# Reshaping a minibinder against an Imm-5-like domain-containing protein

The surface this binder covers is made of several helices and of loops near both ends of the target chain, and it mixes charged, polar and nonpolar side chains. The target is an Imm-5-like domain-containing protein from Erysipelotrichales.

Target sequence: MVKPRKMLGDAASPQCQKLMRLIETQSKPTLALWALQLAEKRYLPIYTAAYPKDKRALQAIRICRECARNSGSVKEIKPLLKELIQLARDELAEPAVVCAVRAIATACNVLQTPTNALGFLFYGAAAVAYTAVGVTQSRAVYEHLAEEEFEHALAALQEAAIADEQHPVKVNWNC

Starting binder, 77 residues: MDLFEELDEIVRAGRAEIDEIEAEFLEDIVEEARELSRRGKLNDDTLLEIVRLYRKAIEDNNIVDIIQAQALLDKLQ

The predicted pose of the binder on its target:
């Protein structure tokens, strides 16, 4: 049986390009809060539907949000990331749930590594797509669903973005 | 040495130099490439480009190079 891919999306797409341009204008805290809100709204429910008693992902989101709001120490984030990575690697088998937890872990890392403000969406698009239609659809179906998820993310960032941000991230996209 | 052995060595050497999230992205890409190769769907030119992007990702600590490698694999699905 072919394992489904964990990431969906196209870095060359107009949505990704617009996200890159917008991300470049925003601060780490703005990007982290946006990514964590998206992850809590769209990716966390995939995990909690499968594992309603396991609060580790929700707790990670809450702690990372507090760090972003209060200029908290990024040292608190690293143990949470390791726990989520191990959870997705060792404990979970469902494709959509694995992708959701990887998206959440990546969103939690935005405060340290701002290019993850784009990266988490590739895992998140896979999580949403596999939840909606399973893992056996055509490539065109997954491309369309991923495009829709990146559109949602772009619209949300456009609403969260701060005009004339004084401390924008320093990001090198290499593309 | 074959290109997958080269990728495995780059991953091992790079894990100490990049954060764990980036390392997981790289490992996911290598796993996908191995599966395509096992099915006879991955040519050497594409794998060489993935090796190049992987080295660049380690140098830059930048997720986009990894995502570009996935885009190459997507075209083979």
């Amino acid at each position: 049986m072919v394992k489904p891919r964990k990431m969906l999306g196209d870095a060359a797409s107009p949505q990704c390009q617009k996200l890159m341009r917008l991300i470049e204008t925003q601060s780490k805290p703005t990007l982290a809060l946006w990514a964590l809100q998206l992850a809590e709204k769209r990716y966390l429910p995939i995990y909690t539907a499968a594992y309603p008693k396991d609060k580790r992902a929700l707790q990670a989101i809450r702690i990372c949000r507090e760090c972003a709001r209060n200029s908290g120490s990024v040292k608190e984030i690293k143990p949470l990331l390791k726990e989520l990575i191990q959870l997705a690697r060792d404990e979970l088998a469902e494709p959509a749930v694995v992708c959701a937890v990887r998206a959440i872990a990546t969103a939690c890392n935005v405060l340290q590594t701002p290019t993850n403000a784009l990266g988490f969406l590739f895992y998140g698009a896979a999580a949403v797509a596999y939840t909606a239609v399973g893992v056996t659809q055509s490539r065109a179906v997954y491309e369309h669903l991923a495009e829709e998820e990146f559109e949602h993310a772009l619209a949300a960032l456009q609403e969260a973005a701060i005009a004339d941000e004084q401390h924008p991230v320093k990001v090198n996209w290499n593309c | 040495m074959d290109l997958f052995e080269e990728l495995d060595e780059i991953v091992r050497a790079g894990r100490a130099e990049i954060d764990e999230i980036e390392a997981e992205f790289l490992e996911d890409i290598v796993e996908e490439a191995r599966e395509l190769s096992r099915r006879g769907k991955l040519n050497d030119d594409t794998l060489l480009e993935i090796v190049r992007l992987y080295r660049k990702a380690i140098e830059d600590n930048n997720i986009v190079d990894i995502i570009q490698a996935q885009a190459l694999l997507d075209k083979l699905q």

The binder makes contact mainly through helices 2 and 4. Each variant is built on the baseline, meaning the best design so far, and compared with it. All structures and binding outcomes here are computed predictions, not measurements. Residues belong to the binder unless marked as the target's.

## D28E and A71F

Together, D28E and A71F leave a binder predicted to be stronger. In helix 2, the longer E28 keeps the salt bridges to target K6 and R102, trading a hydrogen bond to target Y123 for contact with target R89. In helix 4, A71 has no lasting partner, whereas F71 rests against target M7 and F122.

Covering those nonpolar side chains may help, but the binder also shifts, and neither replacement is tested alone. Both enter the baseline.

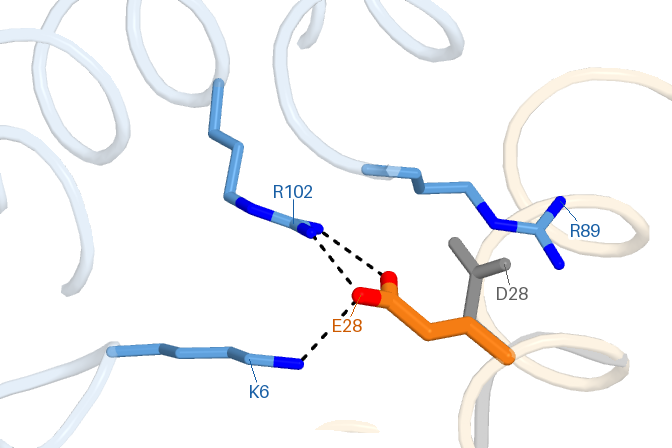
D28E near target K6, R89 and R102, with the old binder laid onto the new pose, the old side chain gray, the new one orange and target residues blue. Throughout, dashed lines are the polar contacts of just the one model drawn; the discussion ignores those that don't recur across predictions.

## L42I, D65A and K75D

In the presence of L42I, D65A and K75D, predicted binding appears enhanced. In helix 4, K75 only grazes target R5, while D75 forms salt bridges with target R5 and R139. Nearby A65 brushes target C175, where D65 has no stable contact, and loop position 42 stays off the interface.

An acid between two arginines is the likeliest explanation, though it is not isolated. All three are carried forward.

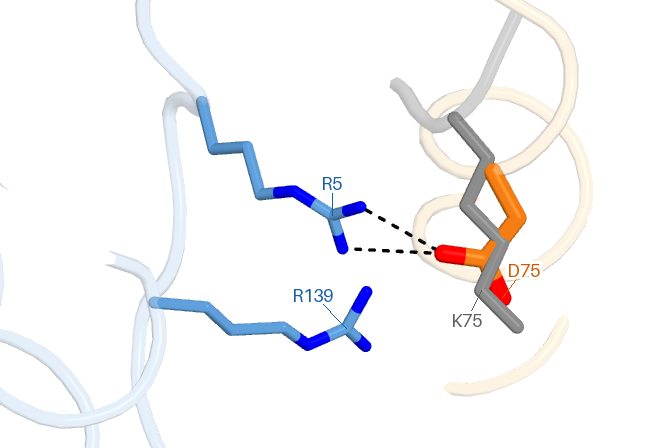
K75D with target R5 and R139.

## E28R, V64A and I67L

If E28R, V64A and I67L were made, binding would be expected to suffer severely. The binder cannot be placed reliably, so only the old contacts offer clues. Arginine at 28 would replace the acid paired with target R102 with a like charge. In helix 4, alanine shrinks a side chain lying against target W173 and C175, and leucine reshapes one against target M7 and F122. The baseline stays.

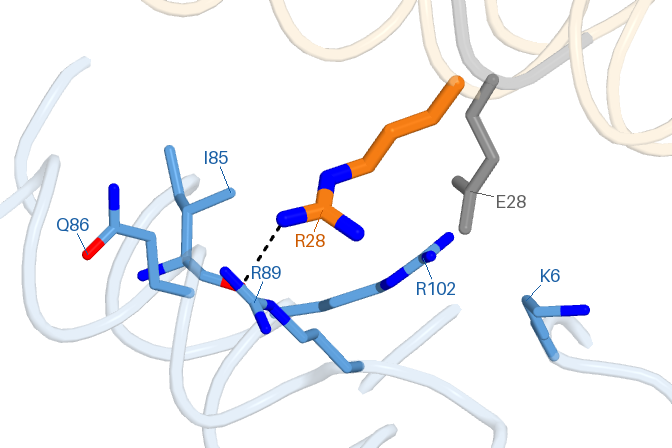
E28R with target K6, R89 and R102.

## D19Y, R52Y and N61R

Modeling suggests that, with D19Y, R52Y and N61R, the binder loses affinity. Loop residue D19 hydrogen-bonds to target N109 and T113, while the bulky Y19 finds no lasting partner. Position 52 in helix 3 loses a faint touch on target C175, and loop position 61 keeps its backbone hydrogen bond to target T115. The lost D19 bonds are a plausible cause. None of these replacements is kept.

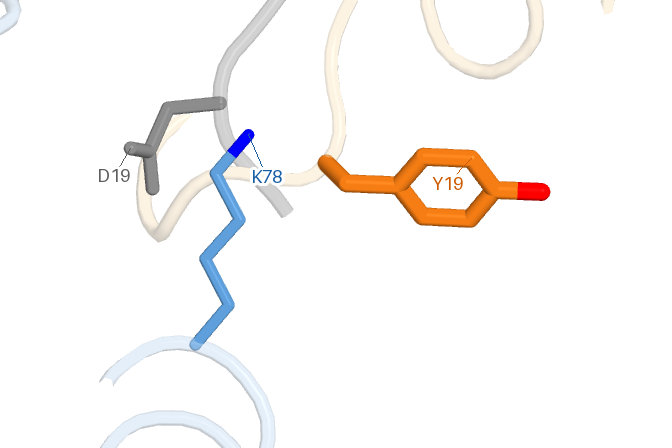
D19Y near target K78, with the old binder laid onto the new pose.

## E28P

E28P leaves a much weaker binder in the prediction. Glutamate pairs with target R102 and lies against target K6 and R89, whereas proline merely skims R89. Proline also lacks the backbone hydrogen that a helix uses for bonding, so lost charge and strain in helix 2 may both contribute. E28 stays.

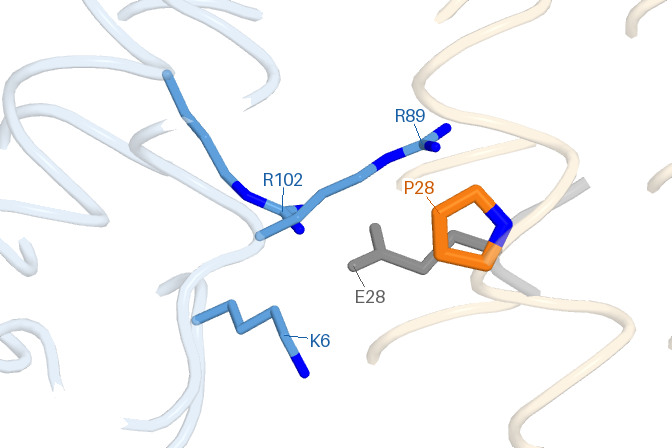
E28P with target K6, R89 and R102.

## F25E

With F25E present, modeled binding appears enhanced. F25 in helix 2 rests on target I85 and Y123. Glutamate keeps the contact with Y123, adds a hydrogen bond to it, and forms salt bridges with target K6 and R102. Elsewhere, E27 gains a salt bridge to target R89.

An aromatic ring can look well placed even where the surrounding charges apparently suit an acid better. E25 joins the baseline.

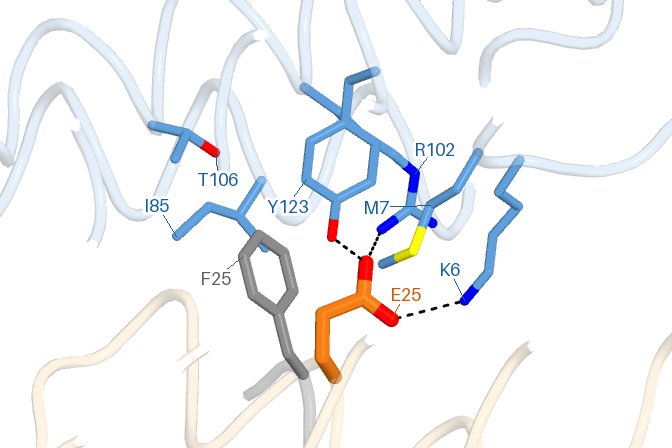
F25E with target K6, I85, R102 and Y123.

## D19E, V64Y and I67Q

If D19E, V64Y and I67Q were made, predicted binding would be badly compromised. E19 keeps the charge of D19 but loses its hydrogen bonds to target N109, T113 and N116, suggesting that length matters here. Y64 retains target W173 and C175 and also reaches target A11 and M20. Q67 stays on target F122 but exchanges packing on target M7 for a hydrogen bond to the backbone of target G9.

New contacts do not guarantee a gain, and the baseline is unchanged.

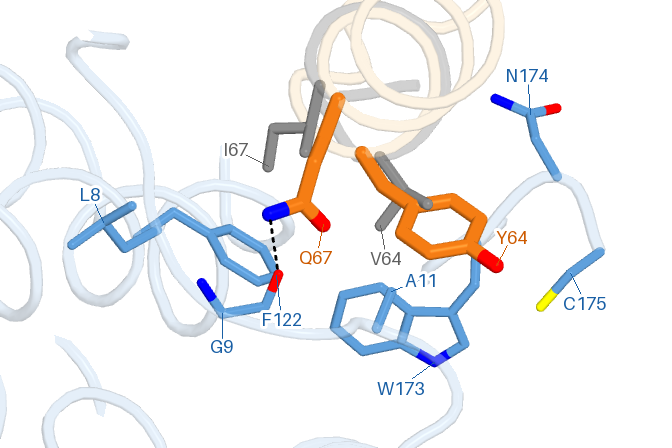
V64Y and I67Q with target G9, A11, F122, W173 and C175.

## E17S and D60N

Modeling suggests that E17S and D60N cost the binder affinity. Position 17 in helix 1 has no stable target contact in either form, and N60 in helix 3 keeps the hydrogen bond and packing that D60 makes with target N172. Although D19 loses its bond to target N116, the contacts at the replaced positions do not explain the result. Neither replacement is kept.

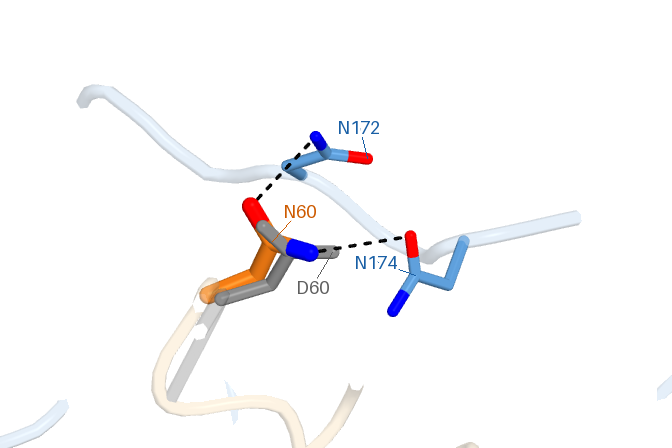
D60N with target N172 and N174.

## E32D, I67V and D74E

E32D, I67V and D74E leave a binder predicted to be far weaker. Shortening position 32 in helix 2 removes a light touch on target K6. V67 still meets target M7 and F122, and E74 in helix 4 adds a salt bridge to its contact with target R5.

These mild changes hardly explain the drop. Losses elsewhere may matter, including the links from D19 to target T113 and from E25 to target K6. The baseline stands.

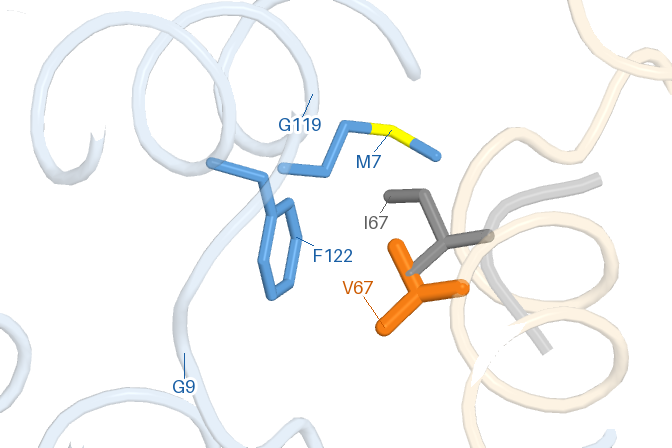
I67V with target M7, G9, G119 and F122.

## I63T and D75N

In the presence of I63T and D75N, computed binding appears greatly diminished. I63 in helix 4 sits against target T115, while the smaller, polar threonine contacts target G119 and hydrogen-bonds to target N116. Neutral N75 hydrogen-bonds to target R139 but gives up the salt bridges to target R5 and R139. Lost charge, altered packing or both could be responsible, and both replacements are dropped.

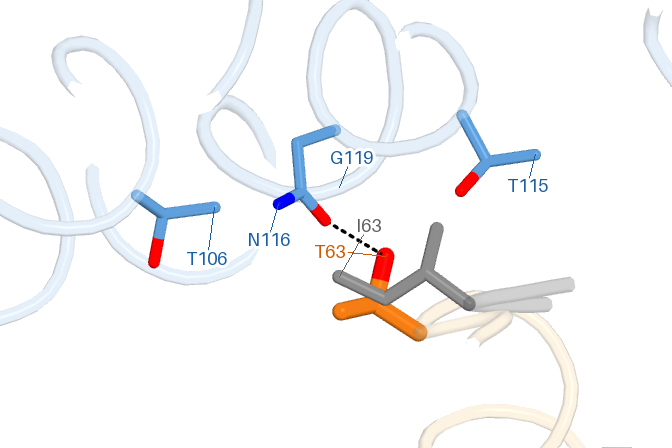
I63T with target T115, N116 and G119.

## E20Q and I67V

If E20Q and I67V were made, binding would be expected to stay about the same. Q20 in helix 2 keeps the contact with target I85 and adds target K82, while V67 again preserves the contacts with target M7 and F122.

Valine therefore seems tolerable at 67 and is unlikely to explain by itself the earlier drop with E32D and D74E, unless Q20 compensates here. The baseline keeps E20 and I67.

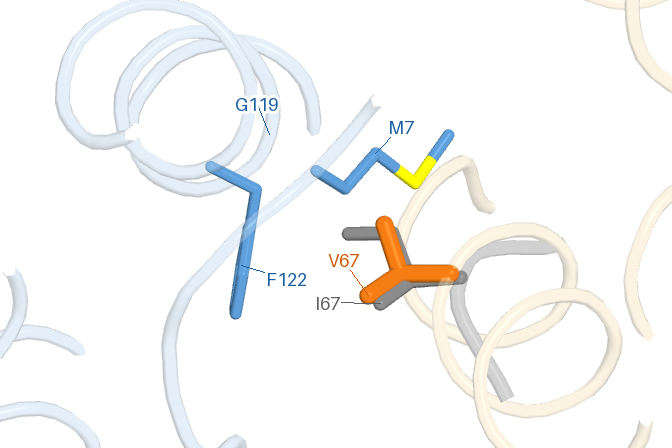
I67V with target M7, G119 and F122.

## I18G

I18G leaves the binder weaker in the model. Loop residue I18 has no lasting target contact, and glycine only brushes target K78. Yet neighboring D19 loses its hydrogen bond to target N116, and E20 and E28 lose interactions too. Flexible glycine may loosen the loop that positions them, a reminder that residues outside the interface can support it. I18 stays.

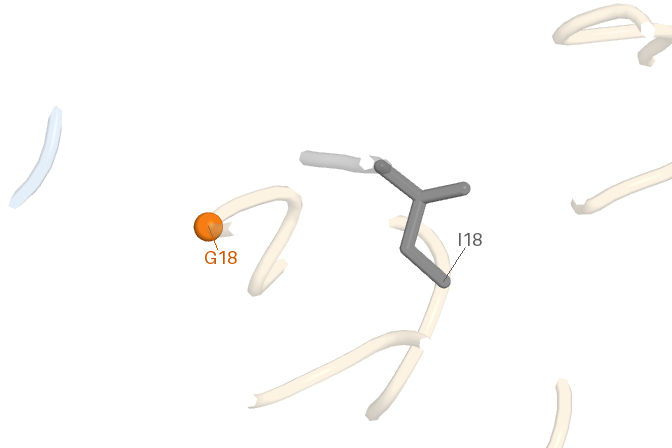
I18G, with the old binder laid onto the new pose and no target residue close enough to draw.

## D19E, E24A and F71N

With D19E, E24A and F71N present, predicted binding appears sharply diminished. E19 again loses the hydrogen bonds made by aspartate. A24 in helix 2 gives up packing on target I85 and a salt bridge to target R89. The ring of F71 lies against target M7, G9 and F122, whereas asparagine just grazes target G9 and D10.

The whole binder also shifts, making the blame hard to divide. Nothing is carried forward.

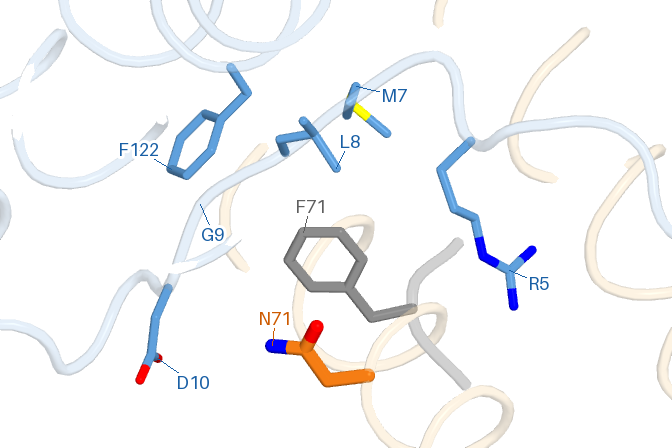
F71N with target M7, G9, D10 and F122.

## E24A, K56H and Q68K

If E24A, K56H and Q68K were made, binding would be expected to improve. A24 loses the salt bridge to target R89 and only skims it and target I85. In helix 3, position 56 moves from a faint touch on target N174 to packing against target C175. In helix 4, K68 keeps its contact with target C175 and adds a hydrogen bond to that residue's backbone.

L53 also settles against target C175, so a closer hold on the end of the target chain may explain the gain. All three enter the baseline, including E24A, which is evidently tolerable in this company.

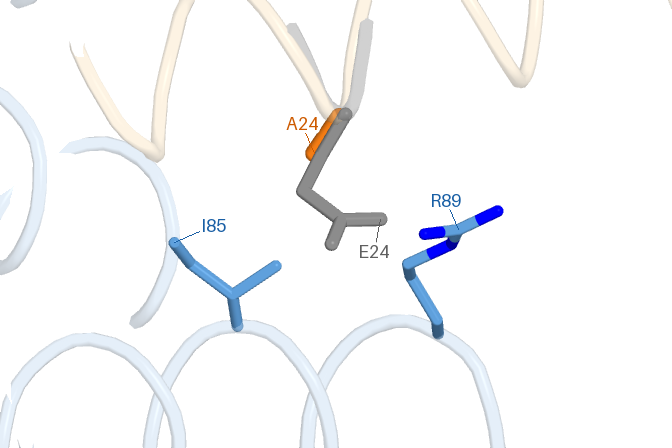
E24A with target I85 and R89.

## N61D, Q70L and D75A

Modeling suggests that, with N61D, Q70L and D75A, the binder loses a great deal of affinity. D61 preserves the contacts with target T113 and T115. L70 in helix 4 lies against target R5 and M7 but cannot make glutamine's hydrogen bond to target K6. A75 loses the salt bridges to target R5 and R139.

Removing the acid at 75 again accompanies a large loss, though again alongside other changes. The baseline holds.

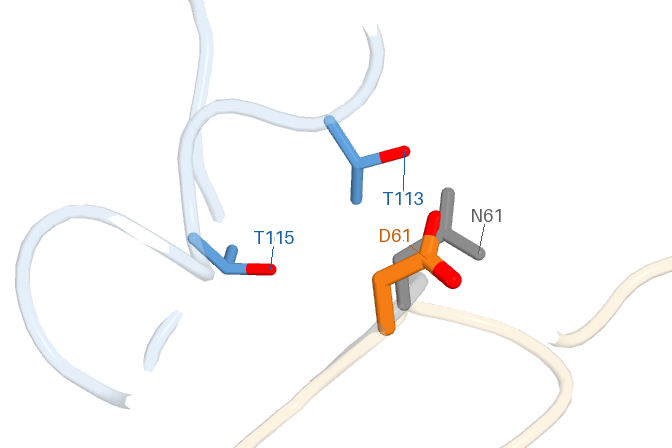
N61D with target T113 and T115.

## E20D, D60T and K68E

E20D, D60T and K68E leave a binder computed to be much weaker. D20 still meets target K82, but T60 loses the hydrogen bond to target N172, and E68 loses the one to the backbone of target C175. Since C175 ends the modeled chain, its terminal carboxylate could repel E68. A looser hold on this tail may explain the loss, and the variant is set aside.

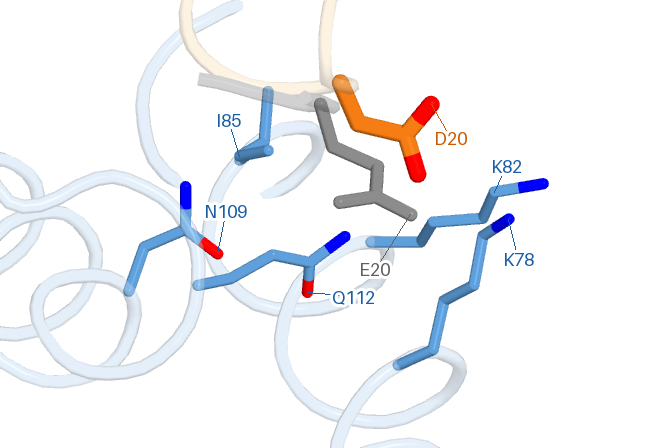
E20D with target K78, K82 and I85.

## R52N

In the presence of R52N, predicted binding appears essentially unaffected. R52 in helix 3 only brushes target C175, and asparagine makes no lasting contact, so there is probably little to lose. The baseline keeps R52.

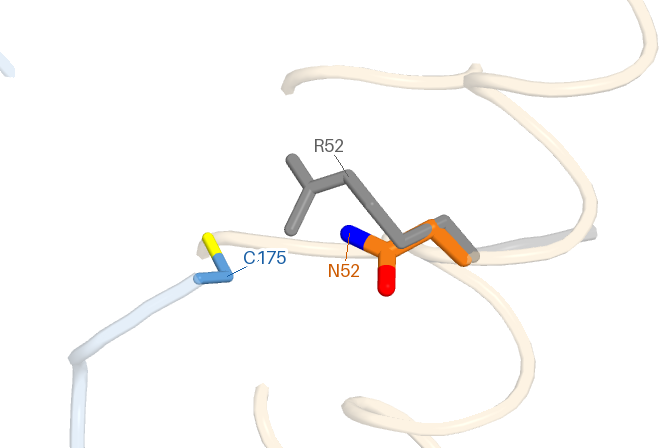
R52N with target C175.

## The resulting design

The best design is the baseline formed by adding E24A, K56H and Q68K to the earlier F25E, D28E, L42I, D65A, A71F and K75D. It is predicted to bind far better than the start, and its interface is modeled with confidence.

Final sequence: MDLFEELDEIVRAGRAEIDEIEAAELEEIVEEARELSRRGKINDDTLLEIVRLYRHAIEDNNIVAIIKAQFLLDDLQ

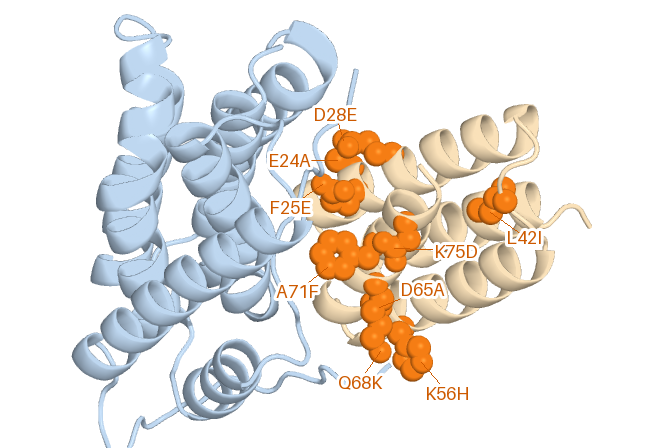
The final complex, with the target pale blue, the binder pale orange and side chains that differ from the start as orange spheres.

## What this target wants from a binder

The predictions favor acids facing the target's basic residues: E25 and E28 at target K6 and R102, E27, E28 and E31 at target R89, and D75 at target R5 and R139. Single replacements support the choices at 25 and 28, while the case for 75 rests on combined ones.

They also favor nonpolar packing, with I21 against target I85 and A105, I63 and V64 around target W173, and I67 and F71 on target M7. The favored polar contacts are a short acid at 19 for target N109, T113 and N116, Q70 for target K6, and D60, N62 and K68 for the target's tail, where H56 also packs.

The predictions argue against proline at 28 and glycine at 18. With less certainty, because the replacements come in groups, they disfavor a positive charge at 28, larger side chains at 19, neutral ones at 60 or 75, an acid at 68, and polar ones at 63, 67 or 71.